# Reading a nanobody interface on an alpha/beta hydrolase

The target was an alpha/beta hydrolase fold protein from the bacterial order Hyphomicrobiales, and the binder was a 125-residue nanobody.

Target sequence: MDSAFIEPTLDAGAAVGQLVLVPGLGCTEQLFAGQVCRLARHSRVRFADTRRDDTIAGMARRLLEEVDGPFALAGLSMGGYVAMEVVRQAPSRVTRLALLDTTAAPDAESAREFRLKLSDLALRGHLDEVHEALWPRLVAPSRRDDAVLEGQVYSMLVATGGAAFARQQNAIIGRADSRPVLEGVAVPTLIVVGSEDIVTPVATAAEMAGLVPGARLTVVEGSGHLSTMEAAATVADAMEEWLTH

Starting nanobody: EVQLVESGGGVVQPGGSLRLSCAASGFTFSVNVSYWYRQAAGIERELIAAIIDDGTTFYVDSVKGRFTISRDNSENTMYLQMNSLRAEDTGLYYCARLHEVSSRNPGYLTFETSWGQGTLVTVSS

Computed backbone of the complex, before any changes:
């Protein structure tokens, strides 16, 4: 009876099941705005809350507590770390896996000081400076002067807020090596990477593709790290194919 | 039709060396990502090395410093140089390569992994 409640979606059509989307660092549900209408035709679409926990394991645990039964799972960047941790904690719950612009490796030691500096700026309310530091890394060079895209990305950071951003950075710094998790994945798996992604490059996606037997690797030409926004229709096509086949 | 053929396996003493080769044919102009896997008896096939388009290489910790992946694009051949071999390196060695599958959308390329038949490496005294 109470199991019949349905999360709000943009499309109330019949669902194959449920799909959980996990945003990246400093992102909101707007990260997936270009895909939601297409995906909602096939599944009840839900979004993970990554703003309240300071570990990847905690974010995964919260997701598993808030969603009942099996689900398809997709995550971008930090959301990919959460998705792989969900697979580690509860592999039988995940029916399909999509890893977007992400890595299975633990955090690079060389990134730690930069992340802590950005966290300090965020806690002091300097989200404009955090954005300025991140923006050139987040998108393809051809998109750096796209003021509409930049405004959308900045708006997500502001909506996330400084405290949640700092918690997310702490989670990223402390994340486990997820490469052993991928070796055990047997569900239909999609890996997406932008050809110009300098945060999690094609080499990183190729490593994940090698760890998951039967995974499909999709390289989005001309896209940087935010492929769901930079190439919305292209990524929607790939995700719809993965979700329905 | 894509095809991968491994060669160079054999029996070798601990501390010895082998060089495996993987000849590829039928692959179209695409992202050139190639892998070596090994499978010991009773264990799942594991990725051990990869090389991508720009020459970037990846190795798992257990082979780092002892194994070297390389390729010769003019002969469409990939290699695995295996030095300082140990008993635990015994297994069936597969090469694999990403090949482009059909896509409806010219804005992206989709790839799947193709496998060779494997070549046996035995490290024993």
């Amino acid at each position: 009876m109470d199991s019949a409640f349905i999360e709000p979606t943009l499309d109330a059509g019949a669902a194959v099941g449920q799909l959980v989307l996990v945003p990246g660092l400093g992102c909101t549900e707007q990260l997936f705005a270009g895909q939601v209408c297409r995906l909602a035709r096939h599944s009840r679409v839900r979004f993970a809350d990554t703003r309240r926990d300071d570990t990847i394991a905690g974010m995964a645990r919260r997701l598993l507590e808030e969603v009942d039964g099996p689900f398809a799972l997709a995550g971008l960047s930090m959301g990919g770390y959460v998705a792989m941790e969900v697979v580690r904690q509860a592999p039988s719950r995940v029916t399909r896996l999509a890893l977007l612009d992400t890595t299975a490796a633990p955090d690079a030691e060389s990134a730690r000081e930069f992340r802590l500096k950005l966290s300090d700026l965020a806690l002091r309310g300097h989200l404009d400076e955090v954005h300025e530091a991140l923006w050139p890394r987040l998108v393809a060079p051809s998109r750096r002067d796209d003021a509409v895209l930049e405004g959308q990305v900045y708006s997500m950071l502001v909506a996330t807020g400084g405290a949640a951003f700092a918690r997310q950075q702490n989670a990223i710094i402390g994340r486990a090596d997820s490469r052993p998790v991928l070796e055990g994945v047997a569900v239909p798996t999609l890996i997406v990477v932008g050809s110009e992604d300098i945060v999690t490059p094609v080499a990183t996606a190729a490593e994940m593709a090698g760890l998951v037997p039967g995974a499909r690797l999709t390289v989005v030409e001309g896209s940087g790290h935010l492929s769901t926004m930079e190439a919305a229709a292209t990524v929607a096509d790939a995700m719809e194919e993965w979700l329905t086949h | 039709e894509v095809q991968l053929v491994e060669s160079g396996g054999g029996v070798v003493q601990p501390g010895g060396s082998l060089r495996l080769s993987c000849a590829a044919s039928g692959f179209t102009f695409s992202v050139n990502v190639s892998y070596w896997y090994r499978q010991a008896a009773g264990i799942e096939r594991e990725l051990i090395a990869a090389i991508i388009d720009d020459g970037t290489t990846f190795y798992v910790d257990s082979v780092k410093g002892r194994f070297t992946i390389s390729r010769d694009n003019s002969e469409n051949t990939m290699y695995l140089q295996m030095n300082s071999l140990r008993a635990e390196d015994t297994g069936l060695y597969y090469c694999a390569r990403l090949h482009e599958v059909s896509s409806r959308n010219p804005g992206y390329l989709t790839f799947e992994t193709s496998w060779g038949q494997g070549t046996l490496v035995t490290v024993s005294s």

The target's site combined a helix, carrying A203, A206, E207, G210 and L211, with a strand running from R216 to V220. The nanobody met the helix with CDR1, CDR2 and framework residues, while CDR3 lay along the strand, hydrogen-bonded backbone to backbone. Numbering is sequential along each chain and follows no antibody scheme.

All structures and outcomes here are computed predictions, plausible but untested by experiment. Each mutant was compared with its parent, the best design up to that point.

## 1. Y35D

For the Y35D mutant, predicted affinity declined sharply. In the parent, Y35 of CDR1 hydrogen-bonded to the backbone of target A206 and rested against G210. Aspartate is shorter, charged and normally unable to donate a hydrogen bond, so it probably could do neither job, although the mutant could not be placed reliably on the target. Y35 stayed.

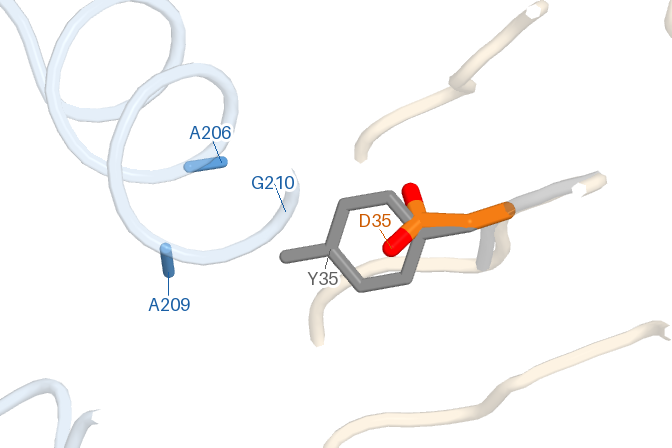
Y35D laid onto the parent's pose, with the old side chain gray, the new one orange and target A206, A209 and G210 blue. Throughout, dashed lines are the polar contacts of just the one model drawn; the text goes by what most predictions agree on, which may be fewer bonds.

## 2. F58N

Incorporating F58N reduced predicted affinity. The ring of F58, in CDR2, had leaned against target E207. The mutant's binding geometry was uncertain, but a small, neutral asparagine plausibly gave up that packing and offered little in return. The parent was kept.

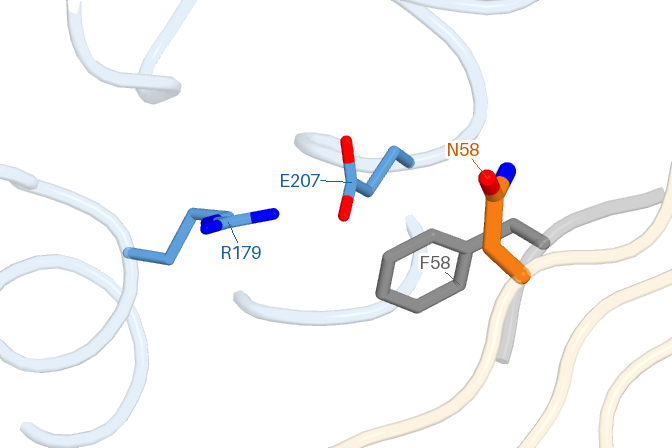
F58N beside target R179 and E207.

## 3. F58N, Y108F and E112G

The CDR2 mutation F58N, joined by Y108F and E112G in CDR3, greatly weakened modelled binding. Binder Y108 had covered target T218, V220 and T234, while E112 formed a salt bridge with target R216. No dependable model of the new complex emerged. The drop exceeded that of F58N alone, and losing the charge pair is a reasonable suspect, but E112G could not be separated from Y108F. None was retained.

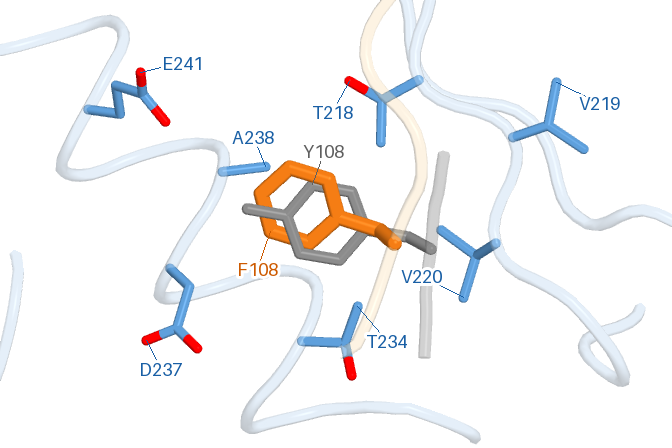
Y108F with nearby target residues, including T218, V220 and T234.

## 4. F58K and T113I

Basically, F58K with T113I pushed predicted binding upward. Where phenylalanine had only packed against target E207, the positive lysine formed a salt bridge. In CDR3, T113 had lacked a lasting contact, whereas isoleucine settled against the nonpolar ring of target P213.

Either change could have helped, and the pair came out ahead even though binder T110 lost its hydrogen bond to target T218. This mutant became the parent.

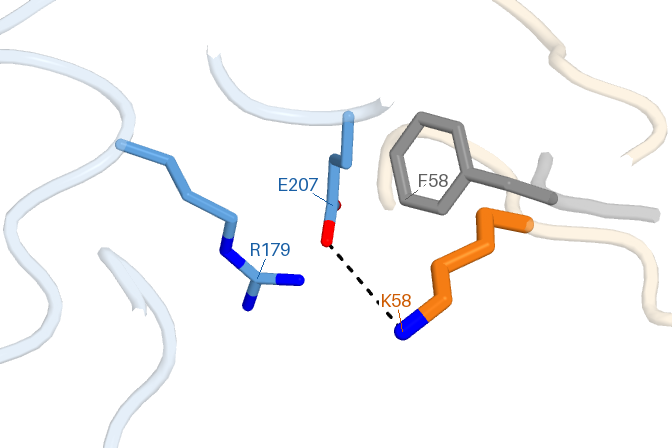
F58K near target R179 and E207.

## 5. V31I, L109R and I113T

For the mutant combining V31I, L109R and I113T, computed affinity held about steady. I31 in CDR1 grazed target V202. R109 in CDR3 kept the backbone hydrogen bond to target V219 and lay against E221. Meanwhile, the restored T113 only brushed target A209, and both it and framework W115 lost contact with P213. Gains and losses may have cancelled, or all may have been small. The parent stayed.

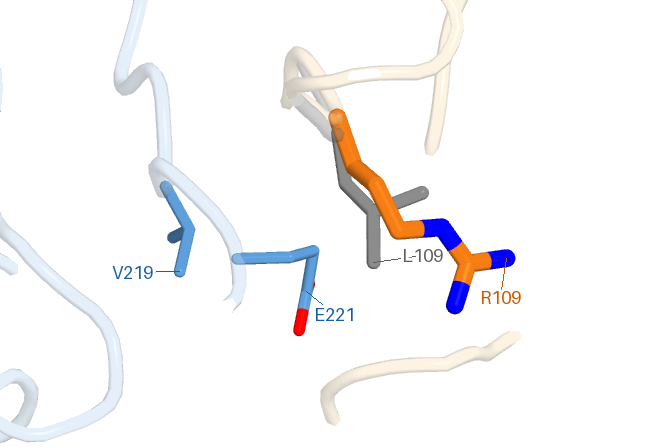
L109R alongside target V219 and E221.

## 6. F111V

Incorporating F111V cut predicted affinity severely. F111 in CDR3 had made a backbone hydrogen bond with target L217 and laid its ring over L217 and V219. Valine has the same backbone groups but much less reach, which suggests that the large hydrophobic side chain helped hold CDR3 on the strand. The mutant's placement was too uncertain to check this, and F111 was kept.

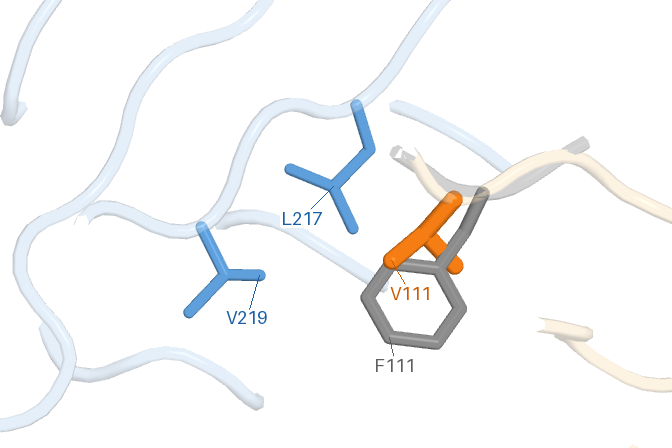
F111V next to target L217 and V219.

## 7. I52L

The CDR2 mutation I52L strengthened predicted binding. Isoleucine had reached only target A203, but leucine also lay against A206 and E207. The two side chains are the same size, yet leucine branches farther from the backbone, which apparently suited this alanine-rich helix face.

The mutation was carried forward, even though binder K58 now sat near the similarly positive target R179 and framework Y37 lost its packing against G210.

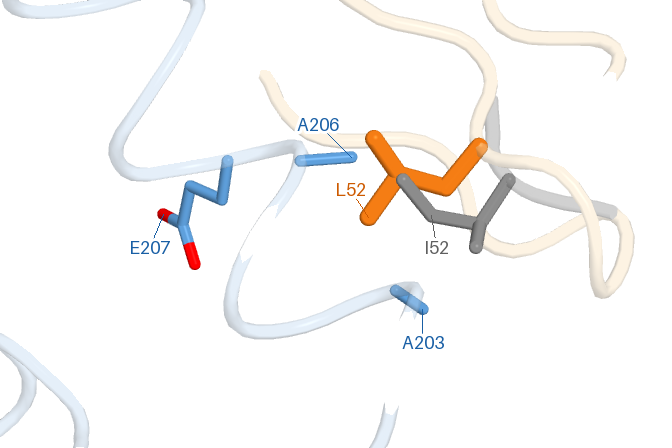
I52L with target A203, A206 and E207.

## 8. D54S

Basically, D54S pushed modelled binding far downward. D54 in CDR2 had only skimmed target A203, and serine made no persistent contact, a difference that hardly explains so large a loss. However, binder L52 also let go of target A206 and E207, and K58 moved away from R179. The aspartate may therefore have helped shape CDR2 for its neighbors. It stayed in place.

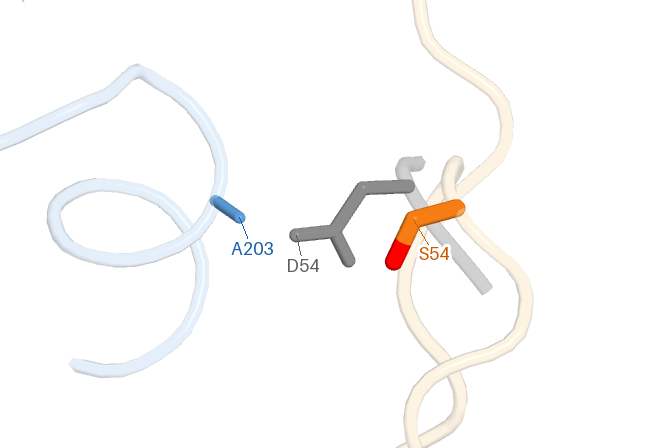
D54S near target A203.

## 9. V31I

For the V31I mutant, predicted affinity improved. Valine had been just within reach of target V202 and V219, while isoleucine, one carbon larger, packed properly against V202. It probably closed a small hydrophobic gap. Mutant 5 had included this mutation without a net gain, but there it came with other changes and a different parent, and only grazed V202. This time I31 joined the parent.

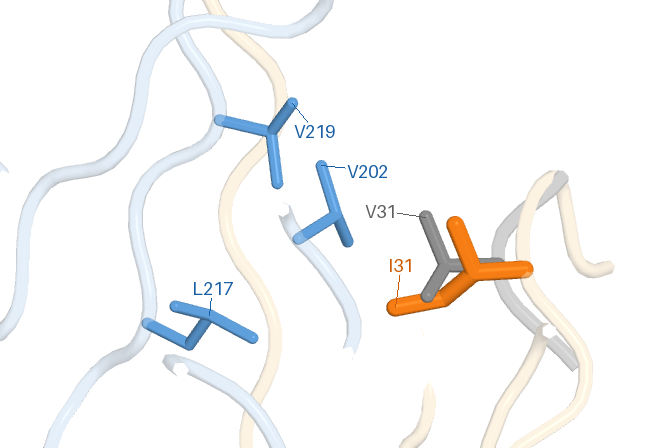
V31I among target V202, L217 and V219.

## 10. K58Y

Incorporating K58Y reduced computed affinity steeply. In this parent, K58 lay against target E207, close to R179. Tyrosine instead contacted target R179 and L211 and hydrogen-bonded to E183, but it left E207, and binder L52 slipped off A206. The new contacts seem to have been poor compensation for a looser fit on that part of the helix. K58 remained.

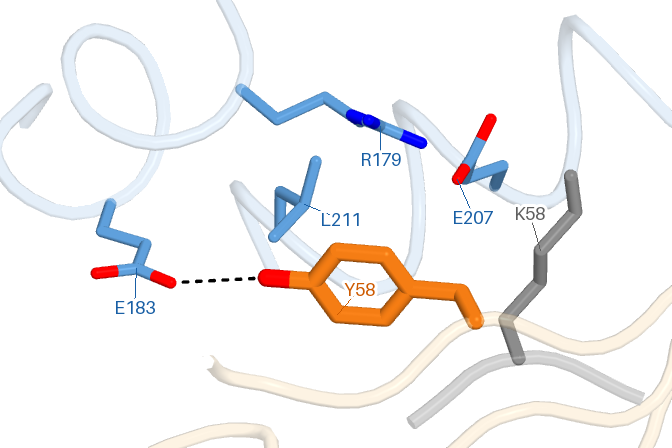
K58Y with target R179, E183, E207 and L211.

## 11. F29S

The CDR1 mutation F29S left predicted binding essentially as it was. Neither the large ring nor the small polar serine made sustained contact with the target, which probably explains the indifference to such a big chemical change. The parent kept F29.

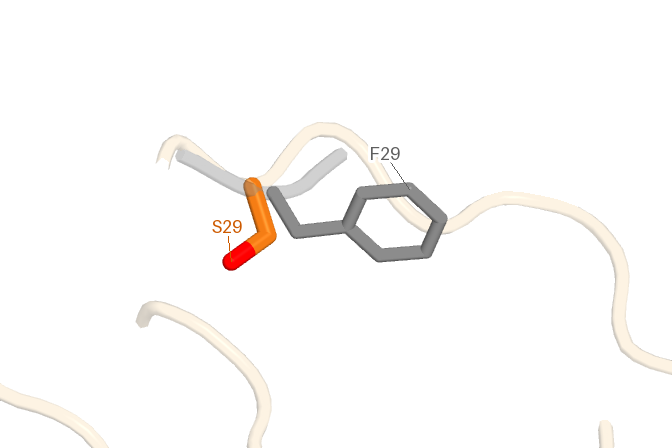
F29S, with no target residue close enough to be drawn.

## 12. T56S, H99Q and Y108S

Together, T56S, H99Q and Y108S pushed predicted binding upward. Positions 56 in CDR2 and 99 in CDR3 had no stable target contact before or after. Y108 had rested on target T218, V220, T234 and A238, whereas serine touched that area only lightly.

Elsewhere, binder T110 regained its hydrogen bond to target T218 and D54 packed against A203, while N105 lost its hydrogen bond to target D237. Removing the bulky ring may have let CDR3 settle along the strand, but no single mutation can take the credit. All three were carried forward.

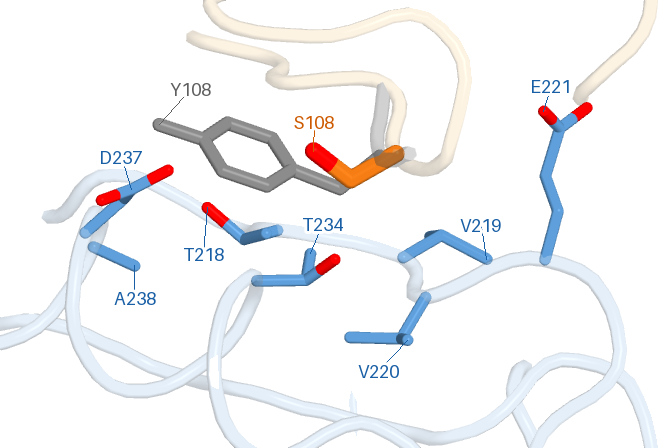
Y108S with target T218 through E221, T234, D237 and A238.

## 13. L52I and T110V

For the L52I and T110V mutant, expected affinity declined. Isoleucine again reached only target A203, and binder D54 lost its packing there. V110 still lay against target R216 but had no hydroxyl to bond with T218. Either mutation could have been costly. Binder K58 recovered its salt bridge with target E207 and moved clear of R179, yet the better charge arrangement was apparently not enough. Both mutations were dropped.

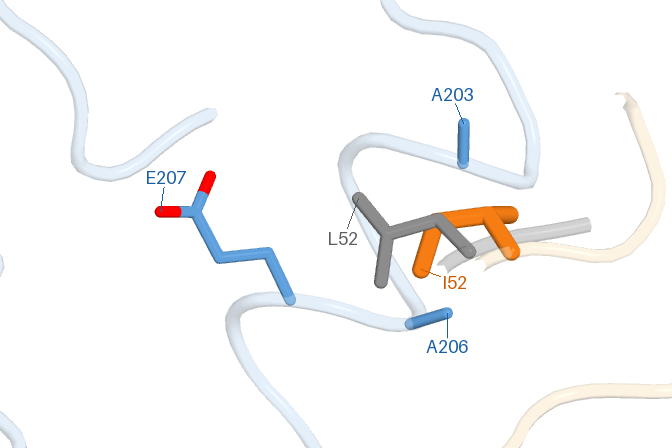
L52I beside target A203, A206 and E207.

## 14. K58F and L109R

Incorporating K58F and L109R lowered predicted affinity. Arginine made the same contacts with target V219 and E221 as leucine had. Phenylalanine traded lysine's packing against target E207 for glancing contact with E207 and L211, while binder L52 came away from A206 and D54 from A203. That points toward position 58, though the mutations were not separated. The parent was unchanged.

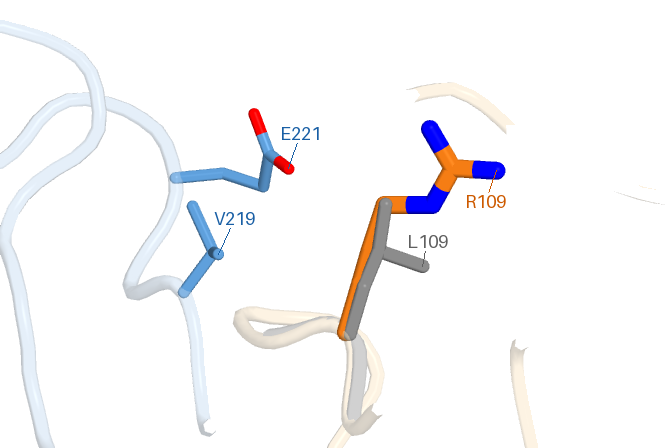
L109R near target V219 and E221.

## 15. L52M, K58H and G107R

The CDR2 mutations L52M and K58H, with G107R in CDR3, weakened modelled binding. Methionine reached target A203 and A206 but missed E207, histidine only brushed A203 and E207, and binder D54 no longer packed against A203.

R107 preserved glycine's backbone hydrogen bond to target E221, and binder N105 gained packing against T234 and a hydrogen bond to D237. Poorer coverage of the helix may have outweighed those additions. The mutant was set aside.

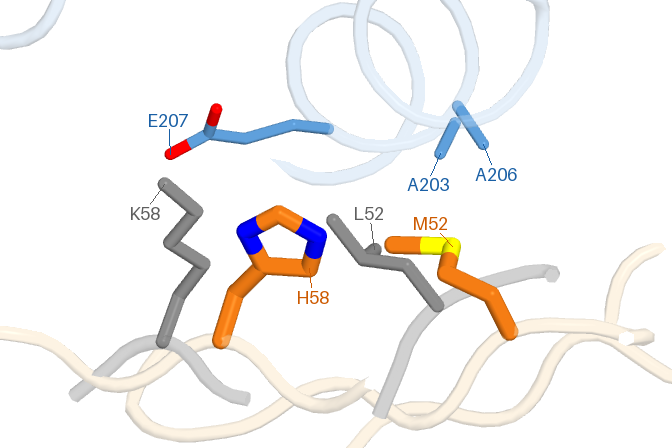
L52M and K58H with target A203, A206 and E207.

## What this target wants from a binder

The best design was mutant 12, carrying V31I, I52L, T56S, F58K, H99Q, Y108S and T113I. It was predicted to bind far better than the starting nanobody, and its interface was modelled with confidence.

Final nanobody: EVQLVESGGGVVQPGGSLRLSCAASGFTFSINVSYWYRQAAGIERELIAAILDDGSTKYVDSVKGRFTISRDNSENTMYLQMNSLRAEDTGLYYCARLQEVSSRNPGSLTFEISWGQGTLVTVSS

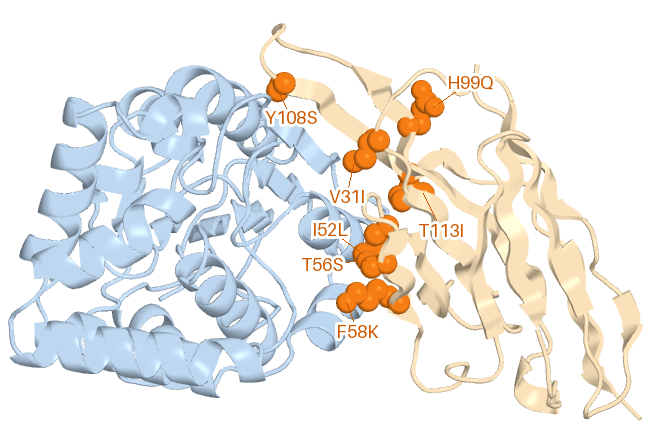
The final complex, with the target pale blue, the binder pale orange and side chains that differ from the start as orange spheres.

On the helix side, the predictions favored close packing: binder Y35 lying on target G210 and bonding to the backbone of A206, leucine at 52 spanning A203, A206 and E207, and isoleucine at 31 reaching V202. Binder Y37 and L47 met the helix's end. Designs with lysine at 58, beside target E207, and aspartate at 54 fared best.

Along the strand, the favored design paired its backbone with the target through G107, L109 and F111. It placed a large hydrophobic ring at 111, a hydroxyl at 110 for target T218 and a negative charge at 112 for R216, with nonpolar I113 and W115 against P213. The evidence for positions 110, 112 and 113 came only from combined mutations, as did the sign that 108 needed no ring.

The predictions argued against shrinking Y35 or F111, replacing D54 with serine, or putting asparagine or an aromatic residue at 58. They also disfavored new contacts that came at the expense of CDR2's fit against the helix.